Side-chain preferences of an antibody Fv designed against a ferredoxin

The target is a ferredoxin from Gammaproteobacteria, or possibly one domain of it. Its site is a largely helical surface with a short adjoining loop, where acidic residues and arginines lie side by side.

Target sequence: MTHHSAEHRSPEMNECIDNCTRCHAICLETISYCLSKGGKHAEPSHIALMSVCADICATSADAMLRGAEVHQYTCGACAEVCRKCADHCASMGEDAEMQRCADICRRCADTCARMAA

Starting Fv: VH: DVKLQESGGGSVKLGGSLKLSCVVSGFTFSGSVMSWVRQTPEKRLELVAVINPNGDSTYYPDNVKGRFTISRDNAENTLYLQMSSLKSEDTALYYCARRRNGRLEIDYWGQGTSVTVSS VL: DIQLTQSPASLAVSLGQRATISCRASQSVTNTVENYLHWYQHKPGQPPKLLIKYASELQSGVPARFSGSGSGTDFTLNIHPVEEEDTATYYCQHVYSNPRTFGGGTKLEIK

Structure prediction before any mutation:
Amino acid sequence: MTHHSAEHRSPEMNECIDNCTRCHAICLETISYCLSKGGKHAEPSHIALMSVCADICATSADAMLRGAEVHQYTCGACAEVCRKCADHCASMGEDAEMQRCADICRRCADTCARMAA
Amino acid sequence: DVKLQESGGGSVKLGGSLKLSCVVSGFTFSGSVMSWVRQTPEKRLELVAVINPNGDSTYYPDNVKGRFTISRDNAENTLYLQMSSLKSEDTALYYCARRRNGRLEIDYWGQGTSVTVSS
Amino acid sequence: DIQLTQSPASLAVSLGQRATISCRASQSVTNTVENYLHWYQHKPGQPPKLLIKYASELQSGVPARFSGSGSGTDFTLNIHPVEEEDTATYYCQHVYSNPRTFGGGTKLEIK
Repeated sequence: MTHHSAEHRSPEMNECIDNCTRCHAICLETISYCLSKGGKHAEPSHIALMSVCADICATSADAMLRGAEVHQYTCGACAEVCRKCADHCASMGEDAEMQRCADICRRCADTCARMAA
Repeated sequence: DVKLQESGGGSVKLGGSLKLSCVVSGFTFSGSVMSWVRQTPEKRLELVAVINPNGDSTYYPDNVKGRFTISRDNAENTLYLQMSSLKSEDTALYYCARRRNGRLEIDYWGQGTSVTVSS
Repeated sequence: DIQLTQSPASLAVSLGQRATISCRASQSVTNTVENYLHWYQHKPGQPPKLLIKYASELQSGVPARFSGSGSGTDFTLNIHPVEEEDTATYYCQHVYSNPRTFGGGTKLEIK
């Protein structure tokens, strides 16, 4: 039985796993930043969106790492959530933390969309 | 194909004003973050203005803040840079630059328009 | 502000050899998950062109002879083998924070 490791997955899937892992981490760090900054950054709907984004990214990476036959569904959800999260973070202004979060969310959305196709 | 076409450059006296334009095609302008980047005679590159897709958020480095105004007309696919109180260090080749909303890398540049500030 | 220092300022490399260009940041441009350092190529008479994103990720359509490496404060662009069309000035840029500054440029000539 061949196990599922980086050498046996396509480079495209490995890129998607990396982006999901990075997006998960950055979303969690950015939530802390937003809560300390307050105001519009701490709006409940914004924090909820980032929280769901972090969770779906972790779930999507896990599904691909395990070789589960459900990654098309989890990546599909991840792509849509990350797209919305990237758009919202980008709209919050030019502060570096929001822009770095938007960047990885957009990259994750793009790679997840390809994996869900 | 993607095209960014700058215009409006020229010679101007110290303390003068100049407005640059950039007409774009080949991508969704209203979904892009647009920037002006200049190349000095010493060949250094400097980001001088950034504007978000809706035009309601901008960024300027300290050395041009208060003197430069970036704006956009999404209906006309045109980016602008209004420069005032021009100094000799503003002499440069000015590039129109695009990045996708939410991304950090500049993926398209124009050919540039030349601005010369003389005494 | 984060300053980027490129070295050398210029170099001449024989066709087919290796060109190595360094970019050093005054502060780290790396967080726990990413390097926020890009490389651009600027050929005379052409617009600048994105080569490498995030220190090591090759932009689509860029030949595999270009590669990037590094993290933190020290970054390298390698060109191997060097071809005549690679005559250009190469710039690094950090996008970690504002202002998103560029290196001073490195002019590559093929001798």

All structures here are computed, and every statement about binding rests on a prediction of interface quality, not a measurement. Binder residues carry H: or L: for the heavy or light chain, target residues have no prefix, and numbering is sequential along each chain. Each step modifies the best design so far, and its swaps are kept only where stated.

1. The first step swaps N to V at position H:101 and L to T at H:104, both in CDR-H3. H:N101 makes a backbone hydrogen bond to R106; H:L104 makes one to D103 and rests against R100 and D103. The variant scores far below the starting design. It cannot be placed reliably on the target, which leaves the cause open.

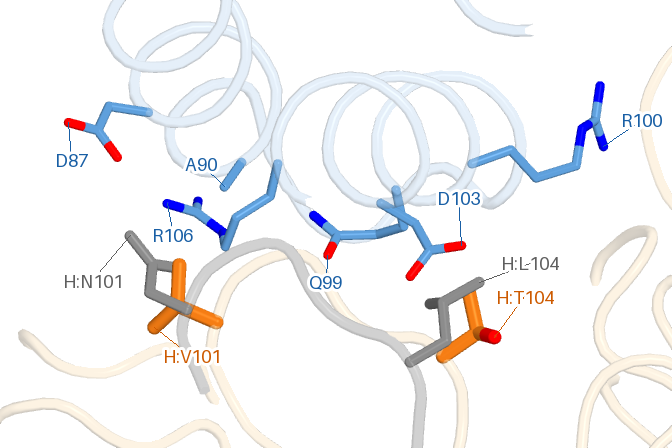
The swaps to H:V101 and H:T104 near R100, D103 and R106, with old side chains gray, new ones orange and target residues blue. Here and below, any dashes link polar atoms that lie close in one sampled model; the discussion ignores those that don't recur across predictions.

2. N to Y at position H:101, the backbone partner of R106, accompanies T to L at L:32, a CDR-L1 residue grazing E29. The pair is expected to enhance affinity and is kept. H:Y101 retains the backbone bond, lies against A90 and hydrogen-bonds to the S91 backbone, while L:L32 makes no lasting contact. The tyrosine's reach may explain the gain, although it is not isolated.

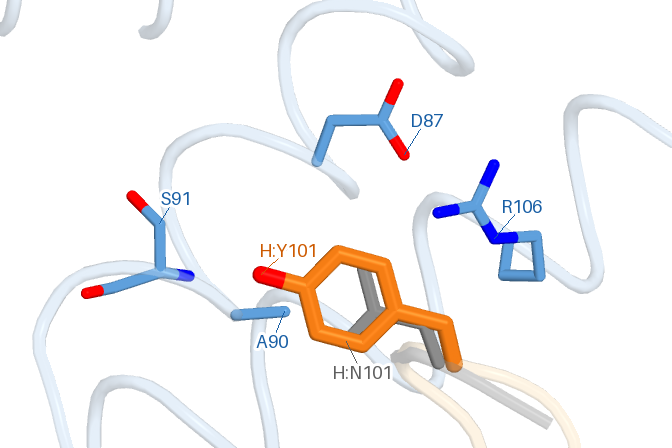
N to Y at position H:101, with D87, A90, S91 and R106.

3. In CDR-L1, Y to W at position L:36 enlarges a ring lying against R100. Predicted binding is essentially unchanged. The tryptophan also reaches D103, and H:R99 gains a hydrogen bond to Q99, but these additions bring no evident benefit.

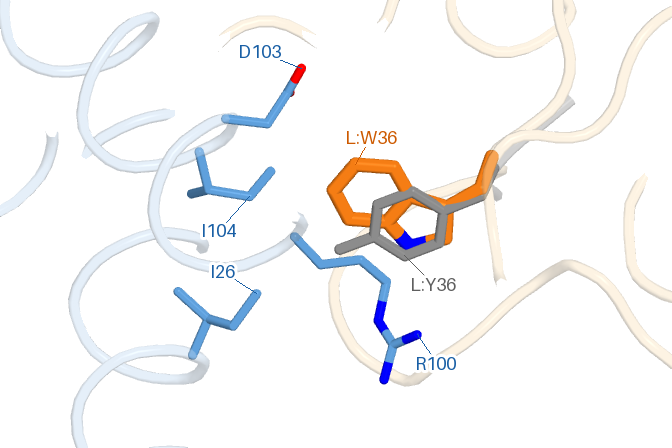
Y to W at position L:36, with I26, R100, D103 and I104.

4. R to K at position H:103 is paired with N to Q at L:98 in CDR-L3. The arginine forms a salt bridge with D103 and lies along R106 and R107; the asparagine hydrogen-bonds to the E94 backbone. The modelled interface deteriorates sharply. The lysine loses the bridge yet stays near the positive R107, and the glutamine only brushes E94. Either loss could be responsible, conservative as both swaps look.

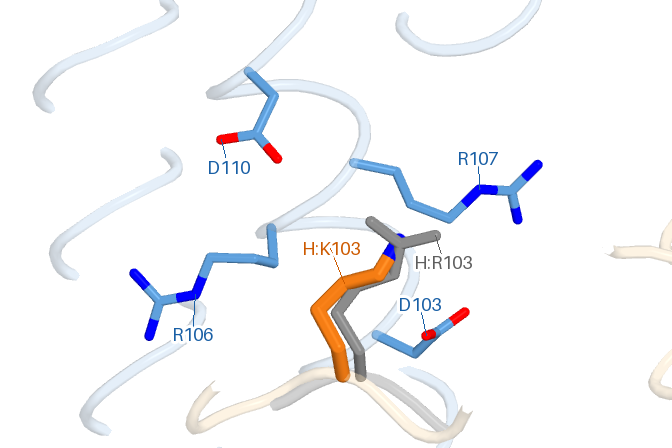
R to K at position H:103, with D103, R106 and R107.

5. R to K at position H:103 again replaces the arginine bridging to D103, now with Y to E at L:54. This CDR-L2 tyrosine hydrogen-bonds to D103 and contacts R107. The pair is predicted to diminish binding greatly, and no dependable binding mode emerges. Repulsion between the glutamate and D103 may contribute.

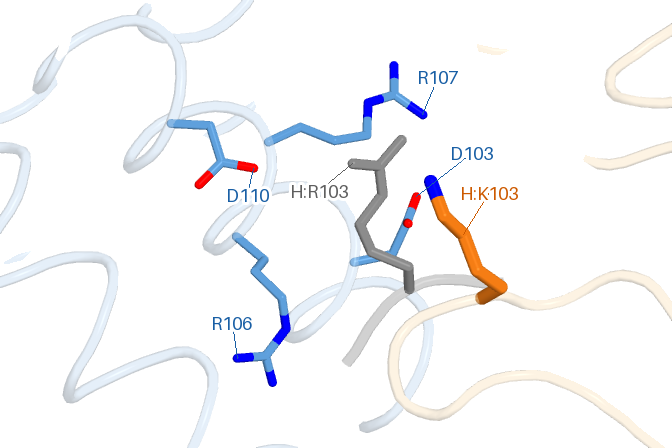
R to K at position H:103, near D103, R106, R107 and D110.

6. G to V at position H:102 joins R to K at H:103. Both original residues engage D103, the glycine through a hydrogen bond between backbones. The result scores far below the best design so far, with uncertain placement. A branched side chain may obstruct the close approach that glycine allows, but the lysine confounds that reading.

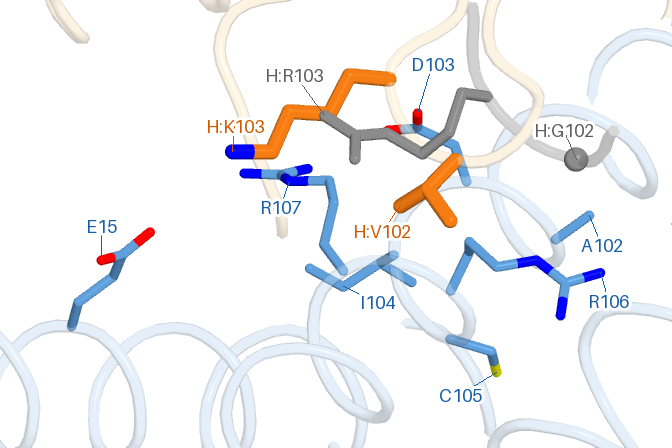
The swaps to H:V102 and H:K103, overlaid on the earlier design's pose near D103, R106 and R107.

7. V to P at position H:50 alters a CDR-H2 residue with no persistent target contact. The modelled interface improves, and the swap is carried forward. Proline has no steady contact either, so contacts do not explain the gain; an effect on loop shape is possible.

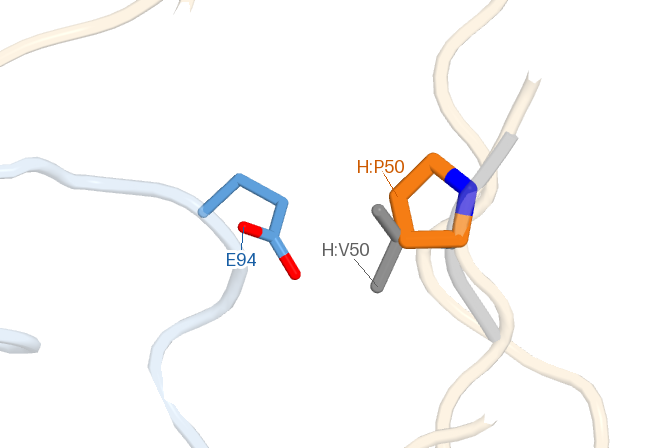
V to P at position H:50, with E94.

8. R to I at position H:103 and Y to S at L:36 replace, respectively, the salt-bridge partner of D103 and the ring against R100. Together they are expected to reduce affinity greatly. The model finds no convincing arrangement, plausibly because both a charge pair and a broad packing surface are gone.

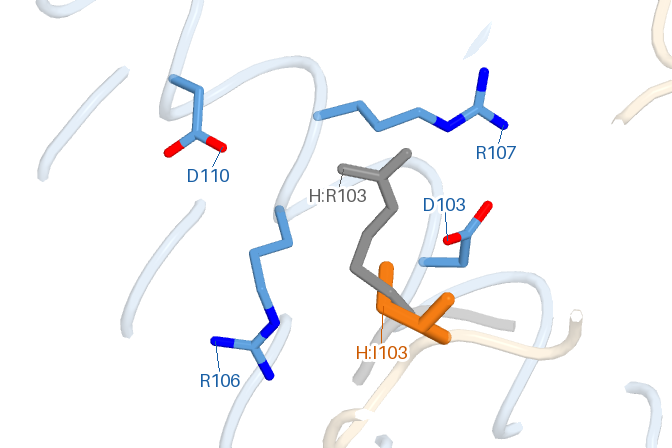
R to I at position H:103, with D103, R106 and R107.

9. N to D at position L:98 turns the amide bonded to the E94 backbone into an acid. This single swap is predicted to diminish binding severely. The hydrogen bond disappears and the aspartate sits near the negative E94. A lost donor and charge repulsion probably outweigh a new salt bridge from H:R103 to D110.

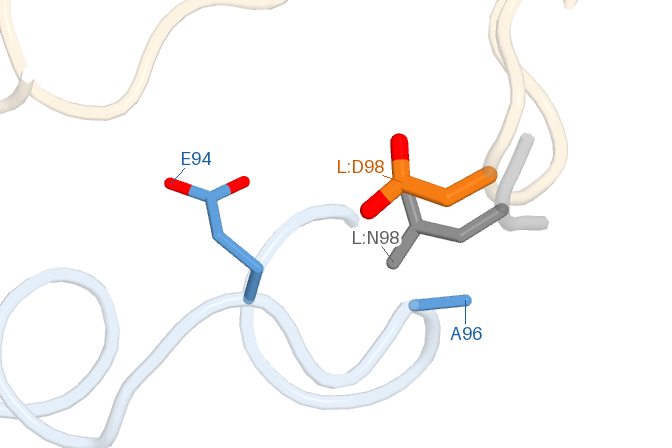
N to D at position L:98, with E94 and A96.

10. Y to R at position L:54 and N to K at L:98 replace hydrogen-bond partners of D103 and E94, respectively. The modelled interface deteriorates markedly. L:K98 forms a salt bridge with E94, but L:R54 loses D103 and meets the like-charged R107. Elsewhere, L:E34 approaches D103 and H:L104 leaves R100. These costs may overwhelm the new bridge, though neither swap is isolated.

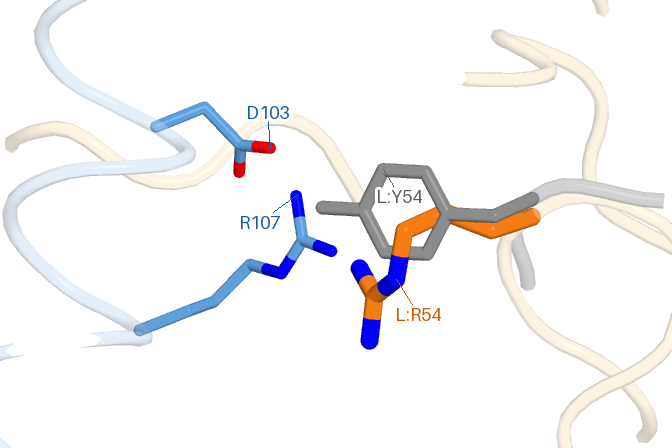
Y to R at position L:54, with D103 and R107.

11. L to R at position H:104 changes a leucine nestled against Q99, R100 and D103. The variant scores far below the best design so far. No trustworthy complex results, perhaps because a long, positive side chain fits poorly beside R100.

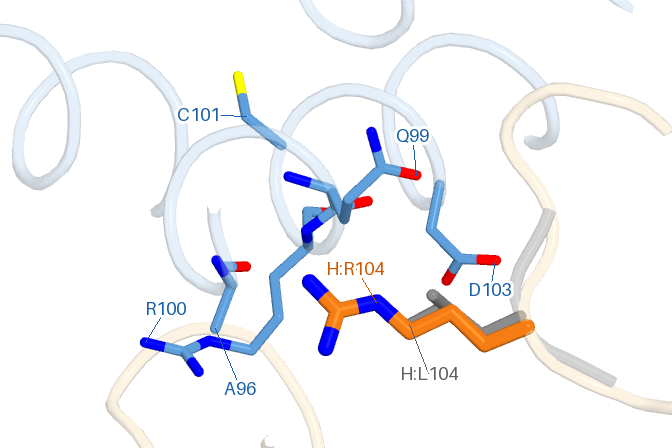
L to R at position H:104, overlaid on the earlier design's pose near Q99, R100 and D103.

12. In CDR-L3, R to K at position L:100 exchanges a salt-bridge partner of E94. Expected affinity stays about level. The lysine instead hydrogen-bonds to Q99, which may compensate for the lost bridge.

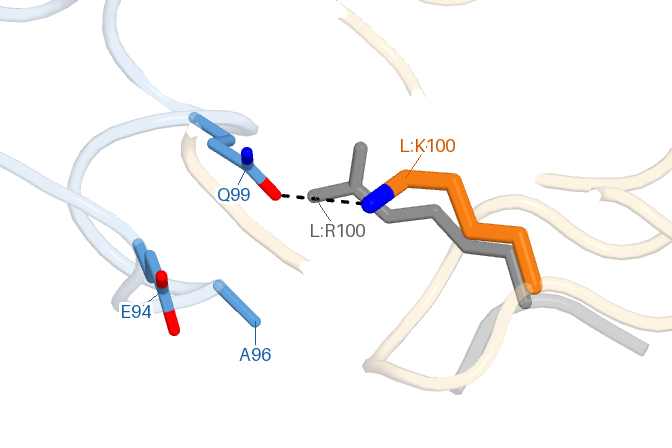
R to K at position L:100, with E94, A96 and Q99.

13. V to E at position L:33 and Y to D at L:54 put acids where the valine touches R22 and the tyrosine touches D103 and R107. The combination is expected to reduce affinity substantially. Its contacts cannot be assigned with confidence, but lost packing and an acid beside D103 are plausible causes.

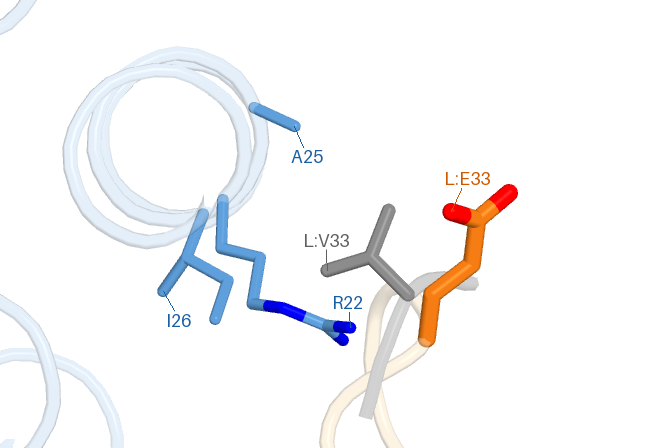
V to E at position L:33, overlaid on the earlier design's pose near R22, A25 and I26.

14. Y to G at position H:101 removes the side chain reaching A90 and S91, while T to S at L:30 alters a residue without stable target contact. The design scores far below the best design so far. The backbone bond to R106 survives, but the ring's contacts vanish, as does the bond from H:G102 to D103. New CDR-H2 contacts with G93 and E94 apparently cannot compensate. Together with step 2, this suggests that the tyrosine helps seat CDR-H3.

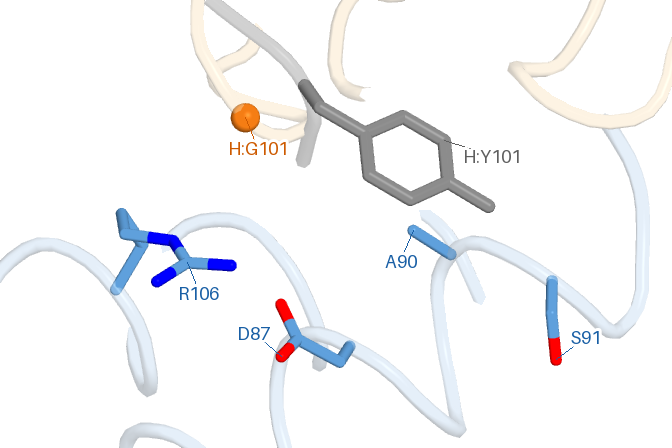
Y to G at position H:101, with D87, A90, S91 and R106.

15. N to D at position H:52, which skims E94, comes with Y to I at L:54, the neighbour of D103 and R107. The modelled interface holds roughly steady. H:D52 makes no lasting contact, and L:I54 keeps only the packing against R107. Uncharged bulk may therefore matter more at L:54 than the hydrogen bond to D103.

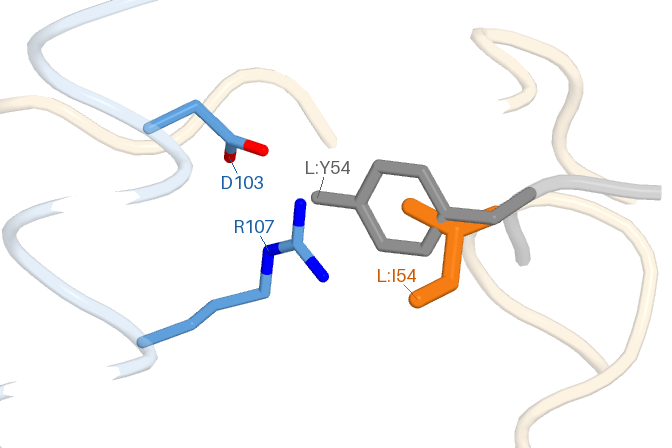
Y to I at position L:54, with D103 and R107.

16. L to T at position L:32 restores the original residue where leucine has no steady contact, and Y to W at L:36 again enlarges the ring against R100. The pair is predicted to boost binding and is kept. L:T32 takes over a hydrogen bond to E29 from L:N31, L:W36 spreads across R100, D103 and I104, and H:T58 gains a hydrogen bond to E94. Since tryptophan alone is neutral in step 3, the gain may come from the threonine or from the combination, now in the presence of H:P50.

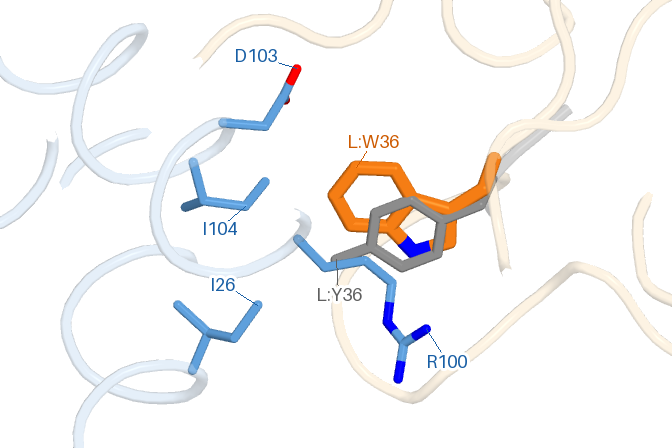
Y to W at position L:36, beside I26, R100, D103 and I104.

The design from step 16 is the best overall and scores far above the start, from which it differs by H:P50, H:Y101 and L:W36.

Final Fv: VH: DVKLQESGGGSVKLGGSLKLSCVVSGFTFSGSVMSWVRQTPEKRLELVAPINPNGDSTYYPDNVKGRFTISRDNAENTLYLQMSSLKSEDTALYYCARRRYGRLEIDYWGQGTSVTVSS VL: DIQLTQSPASLAVSLGQRATISCRASQSVTNTVENWLHWYQHKPGQPPKLLIKYASELQSGVPARFSGSGSGTDFTLNIHPVEEEDTATYYCQHVYSNPRTFGGGTKLEIK

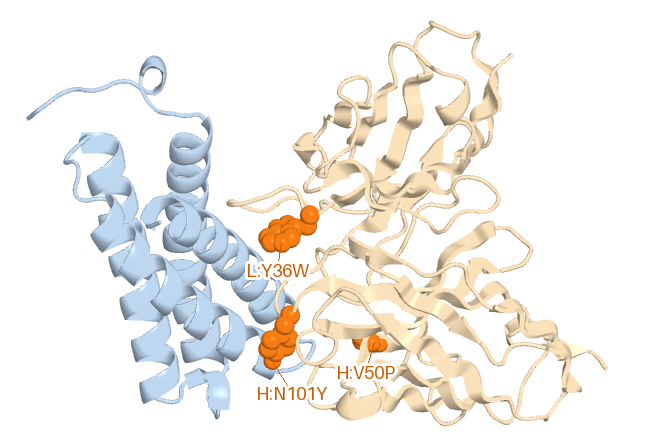
The final complex, with the target pale blue, the binder pale orange and side chains that differ from the start as orange spheres.

The predictions favour an interface centred on CDR-H3 and D103: glycine at H:102 for backbone pairing, arginine at H:103 for a salt bridge, and leucine at H:104 for packing. Tyrosine at H:101 extends this surface to A90 and S91, and proline at H:50 is favoured for reasons the contacts do not reveal. On the light chain they favour an aromatic ring at L:36 against R100, preferably tryptophan together with threonine at L:32 for E29. They also favour a bulky, uncharged residue at L:54 against R107 and asparagine at L:98 for the E94 backbone, while L:100 accepts arginine or lysine.

The clearest things to avoid are aspartate at L:98 and arginine at H:104, each strongly disfavoured on its own. Every variant that replaces H:R103, even with lysine, or puts a charge at L:54 also scores far lower, although each carries a second swap. Because opposite charges lie so close together on this target, any added charge needs checking against all its neighbours.